Designing a minibinder for a cyclic nucleotide-binding domain-containing protein

How can one small protein fit both a helix lined with greasy side chains and a neighbouring patch of strands and loops with mixed charges? That is the problem posed by this site on a cyclic nucleotide-binding domain-containing protein from an Ignavibacteria bacterium.

Target sequence: MKEENNNIQVRSSLWSNIFKAESDEQKILDLLRKFPAFADLKKRELKMIRKIVHVREYLPNEIIFYEGDPGVSMFIIESGKVEISHTFKSGIKQELALLFAGDFMGEFSAIVEGFRTATATALTNTRLLIIFRPDLLELINREPSLGVKILLGFSKIFVEKLRNLNRDYLNLYELLHIEKQIEK

Starting binder, 67 residues in three helices: SIIDELRREAQQLLRRIERLMRSAGPRLRAEAQDLYDAVRDFLRALDSGDDDFFSRYRRRRRRRRRR

All structures and effects on binding here come from a computer model, not from measurement. Every change is made to the binder, and each candidate is built from and compared with the best design so far.

1. What does p.Leu28Lys do in helix 2, where leucine rests against target Leu172, Leu175 and Leu176? The candidate is predicted to bind much more weakly. The binder shifts, and lysine leaves all three leucines for target Glu179, probably because its charge suits that greasy patch poorly.

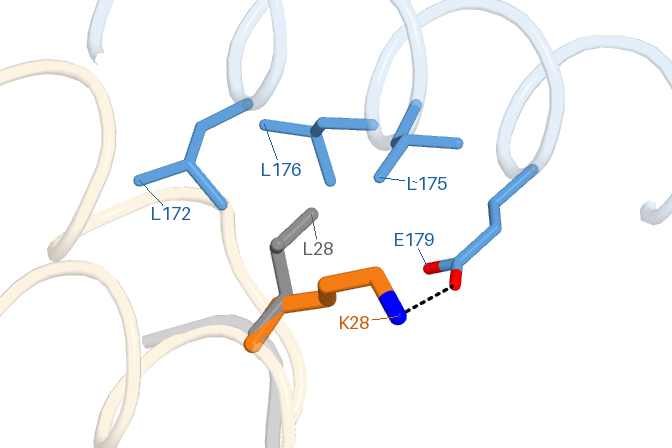
The change p.Leu28Lys (old side chain gray, new orange) is shown with target Leu172, Leu175, Leu176 and Glu179 (blue). Throughout, dashed lines are the polar contacts of just the one model drawn; only those that persist from model to model count as bonds in the text.

2. Glu31 in helix 2 only grazes target Leu172, so how does p.Glu31Lys fare? Predicted binding is about the same. Lysine lies against Leu172 in a shifted pose, and charge seems to matter little here.

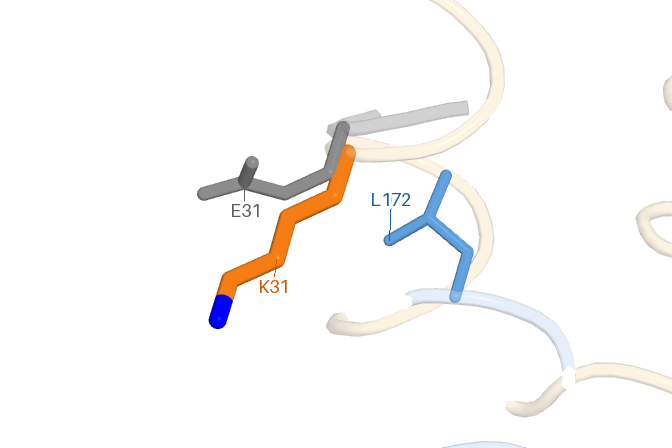
The change p.Glu31Lys appears beside target Leu172.

3. Leu20 in helix 1 touches target Tyr169, Leu172 and Tyr173, while Arg62 in helix 3 has no steady partner. What follows from p.Leu20Arg with p.Arg62Ala? This candidate is predicted to bind more weakly. The pose moves, Arg20 trades target Leu172 for Leu176, and Ala62 stays free. Poorer hydrophobic packing is plausible, but neither change is tested alone.

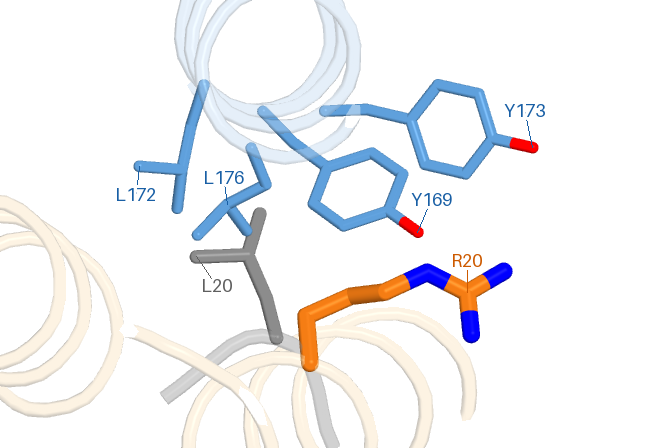
The change p.Leu20Arg appears with target Tyr169, Leu172, Tyr173 and Leu176.

4. What about p.Asp51Arg, in the loop before helix 3, where aspartate forms a salt bridge with target Arg116 and a backbone hydrogen bond to Thr117? The model predicts much weaker binding. Arginine hydrogen-bonds to Thr117, but the bridge disappears and the binder shifts. Repulsion from Arg116 likely replaces attraction.

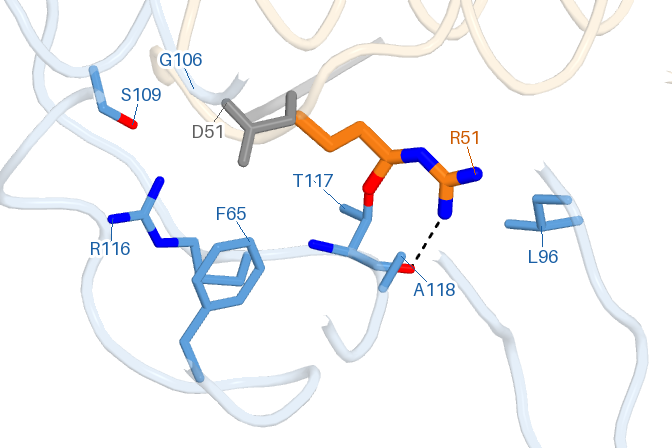
Target residues around p.Asp51Arg include Ser109, Arg116, Thr117 and Ala118.

5. Arg16 in helix 1 leans on target Tyr169. How does p.Arg16Phe compare? It is predicted to bind much more weakly. The model cannot place this candidate reliably, so there are no contacts to explain why.

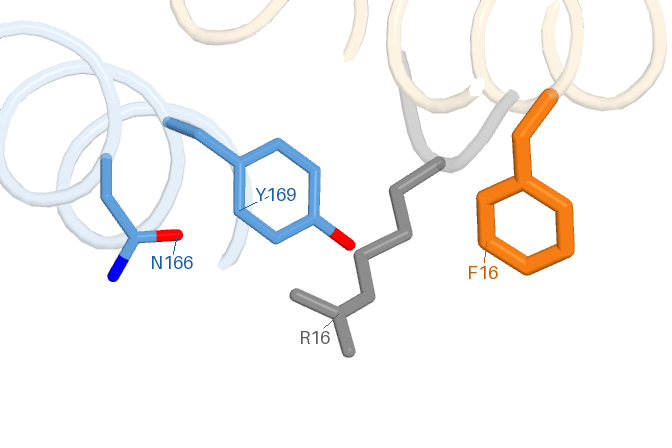
The change p.Arg16Phe, laid onto the earlier pose, appears with target Asn166 and Tyr169.

6. What happens with p.Ala45Leu, where alanine in helix 2 meets target Phe108? Much weaker binding is predicted. Leucine still touches the ring, but the binder moves and its loop loses hydrogen bonds to target Ser109 and Phe115. The extra bulk probably pushes the loop out of position.

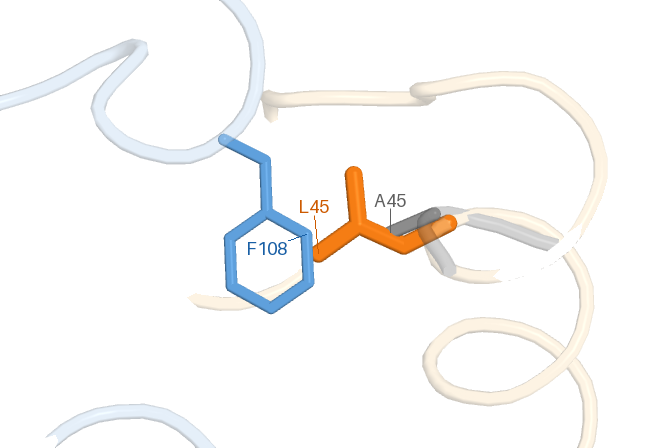
The change p.Ala45Leu appears beside target Phe108.

7. Arg58 in helix 3 only brushes target Asp168. What does p.Arg58Glu bring? The candidate is predicted to bind more tightly, and the change is carried forward. Glu58 forms a salt bridge with target Lys161, which apparently outweighs its closeness to negative Glu107. The pose also shifts, giving binder Asp50 and Asp52 new hydrogen bonds to target Thr117 and Ala118, respectively.

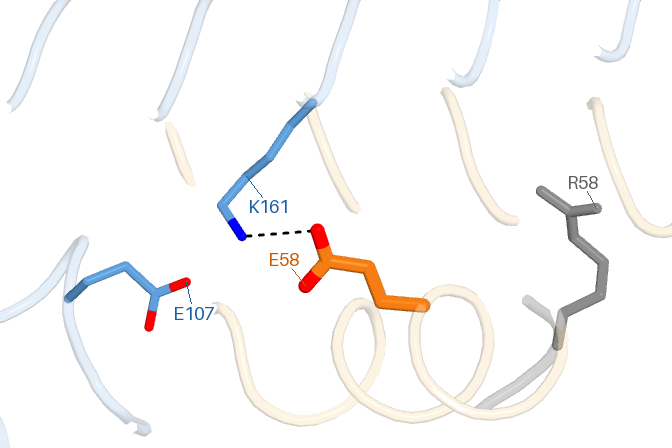
The change p.Arg58Glu appears with target Glu107 and Lys161, the earlier binder laid onto this candidate's pose.

8. Does p.Arg65Asn matter, near the end of helix 3, where arginine has no lasting target contact? Predicted binding is essentially unchanged. Asparagine finds no partner either, suggesting that this position lies outside the interface.

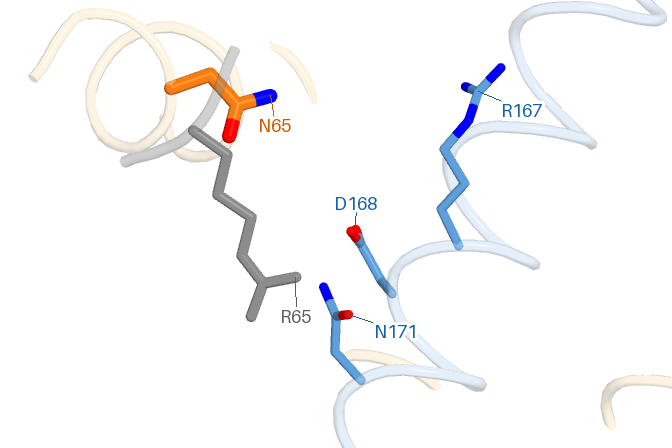
The change p.Arg65Asn appears with target Arg167, Asp168 and Asn171.

9. Leu35 in helix 2 sits among target Leu165, Asp168, Tyr169 and Leu172. How does p.Leu35Met fare? It is predicted to bind about as tightly. Methionine keeps only the first two contacts, but gains elsewhere, such as binder Glu9 meeting target Leu162, may compensate.

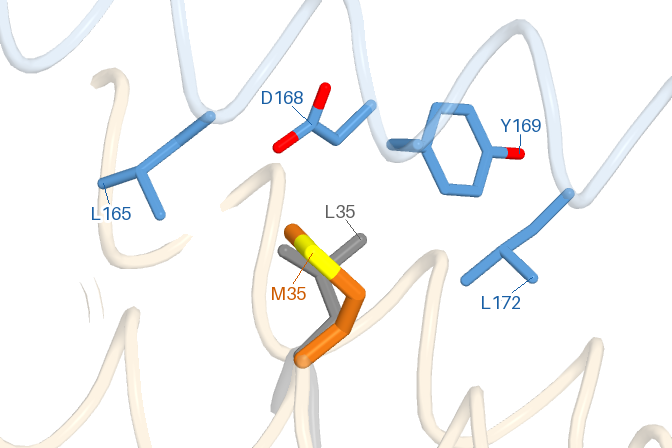
The change p.Leu35Met appears with target Leu165, Asp168, Tyr169 and Leu172.

10. What does p.Leu20Ala do in helix 1, where leucine covers target Tyr169, Leu172 and Tyr173? The candidate is predicted to bind more weakly. Alanine scarcely reaches target Leu172 and Leu176. Together with the earlier arginine, this suggests that the position needs both bulk and hydrophobicity.

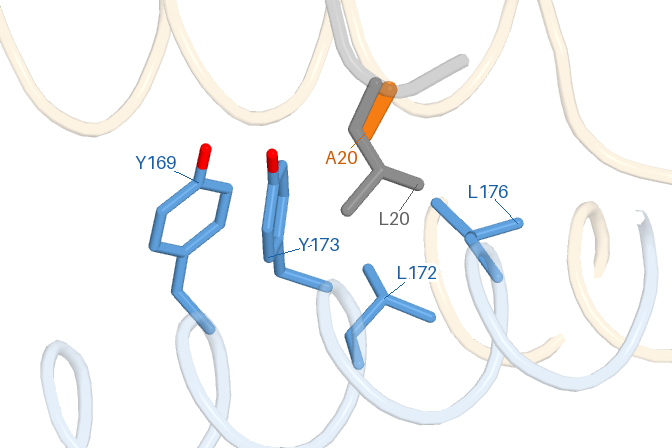
The change p.Leu20Ala appears with target Tyr169, Leu172, Tyr173 and Leu176.

11. In helix 2, Ala32 grazes target Leu172, and Ser48 shares a backbone hydrogen bond with target Gly114. What comes of p.Ala32Pro with p.Ser48Ile? The candidate is predicted to bind much more weakly, and no dependable pose emerges. Proline may break the helix or isoleucine may crowd the target loop, but their effects cannot be separated.

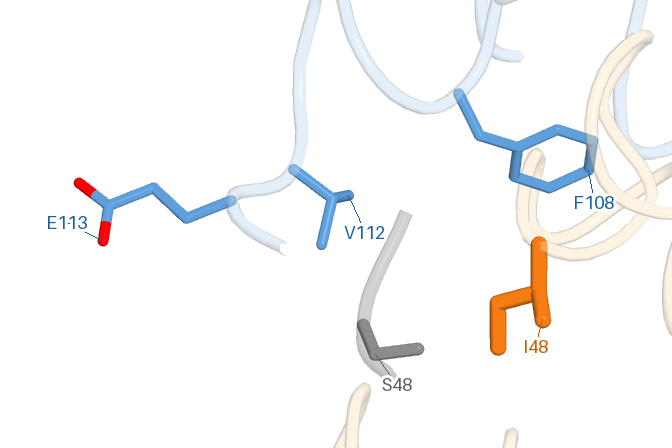
The change p.Ser48Ile, laid onto the earlier pose, appears with target Phe108, Val112 and Glu113.

12. How does p.Phe42Met compare, where a ring in helix 2 nestles among target Phe108, Lys161, Leu162 and Leu165? Weaker binding is predicted. Methionine touches the same residues, so the partners alone do not explain it. A rigid ring may simply fill the space better.

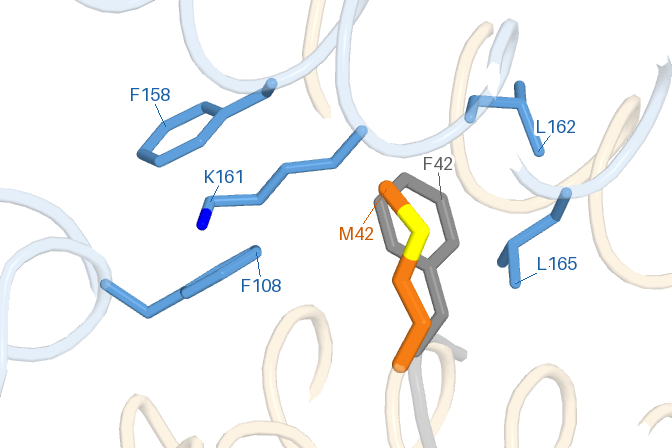
The change p.Phe42Met appears with target Phe108, Phe158, Lys161, Leu162 and Leu165.

13. Val39 in helix 2 touches target Leu165, and Arg62 in helix 3 now forms a salt bridge with target Asp103. What do p.Val39Met and p.Arg62Glu do together? The candidate is predicted to bind more weakly. Met39 retains Leu165, while Glu62 has no steady contact. Either the lost bridge or the longer methionine could be responsible.

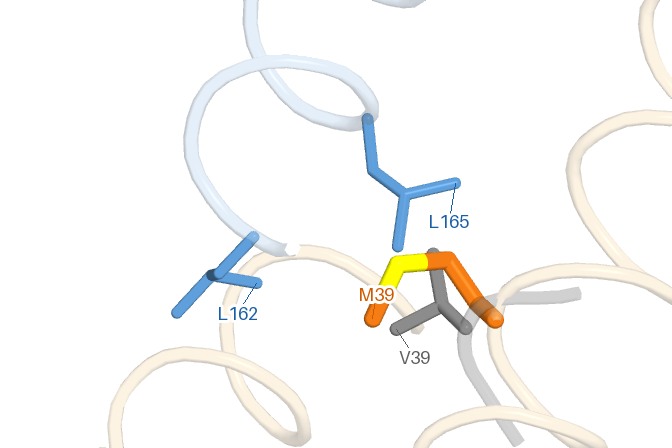
The change p.Val39Met appears with target Leu162 and Leu165.

14. Ile17 in helix 1 meets target Tyr169, and Leu28 in helix 2 meets target Leu172, Leu175 and Leu176. What about p.Ile17Ala with p.Leu28Ile? Predicted binding holds roughly steady. Ala17 hardly reaches Tyr169, while Ile28 keeps Leu175 and Leu176, probably preserving enough greasy contact where lysine did not.

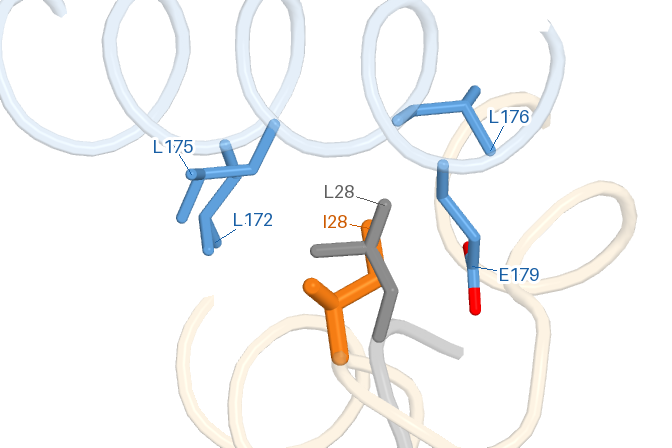
The change p.Leu28Ile appears with target Leu172, Leu175, Leu176 and Glu179.

15. Ser23 in helix 1 touches target Leu176, and Phe53 in helix 3 lies against target His86, Leu96 and Thr117. How does p.Ser23Glu with p.Phe53Trp fare? The candidate is predicted to bind more tightly, and both changes are kept. The old contacts remain. Glu23 adds a salt bridge to target Lys180, while Trp53 reaches target Gln94 and hydrogen-bonds to the Thr117 backbone. Either addition, or both, may account for the gain.

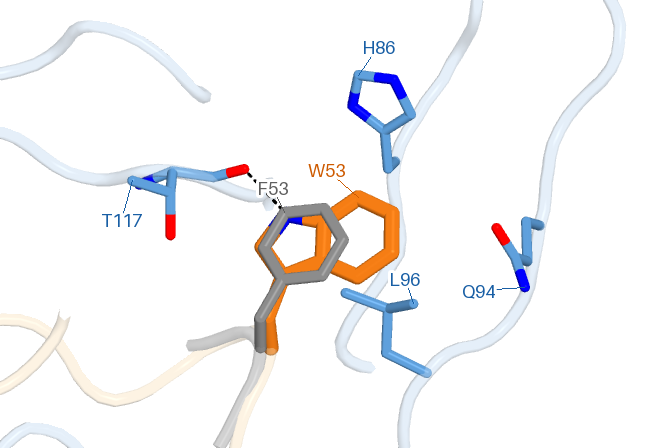
The change p.Phe53Trp appears with target His86, Gln94, Leu96 and Thr117.

16. What follows from p.Arg59Gln, where arginine in helix 3 rests on target Ala97? The candidate is predicted to bind more tightly, and the change is kept. Glutamine retains Ala97 and hydrogen-bonds to the backbone of target Leu98, so a neutral amide seems to suit this strand. Elsewhere, binder Asp52 gains a salt bridge to target Arg116, while binder Arg62 loses its bridge to target Asp103.

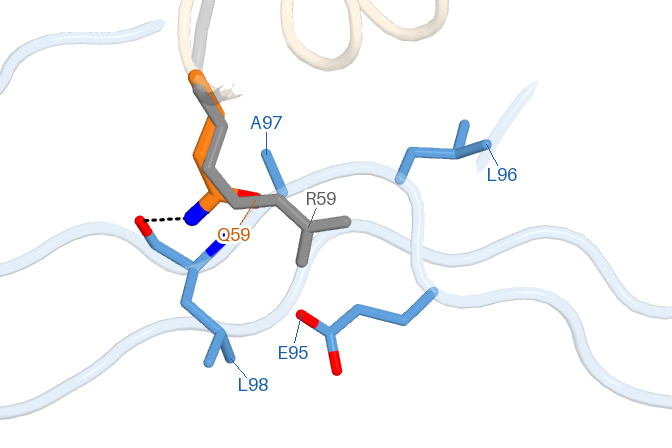
The change p.Arg59Gln appears with target Glu95, Leu96, Ala97 and Leu98.

The best design overall combines p.Ser23Glu, p.Phe53Trp, p.Arg58Glu and p.Arg59Gln. It is predicted to bind much more tightly than the starting binder, with a confidently modelled interface.

Final sequence: SIIDELRREAQQLLRRIERLMREAGPRLRAEAQDLYDAVRDFLRALDSGDDDWFSRYEQRRRRRRRR

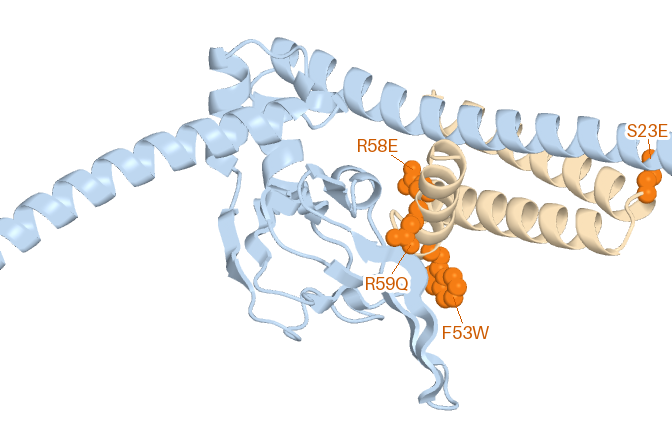
The whole final complex shows the target in pale blue, the binder in pale orange and the changed side chains as orange spheres.

What does this target want from a binder? Along its greasy helix, the predictions favor hydrophobic binder side chains: leucine at 20, leucine or isoleucine at 28, leucine or methionine at 35, and phenylalanine at 42. They also favor keeping the binder's Arg16, small Ala45 and acidic Asp51.

Around that core, they favor matched polar groups: an acid at 58 for target Lys161 and an amide at 59 for the target's strand backbone. An acid at 23 facing target Lys180 and tryptophan at 53 beside target Thr117 are supported only as a pair.

The predictions argue against lysine at 28, arginine at 51, phenylalanine at 16, extra bulk at 45, shrinking 20 or losing the ring at 42. They also disfavor the combinations of Arg20 with Ala62, Pro32 with Ile48, and Met39 with Glu62 in the binder.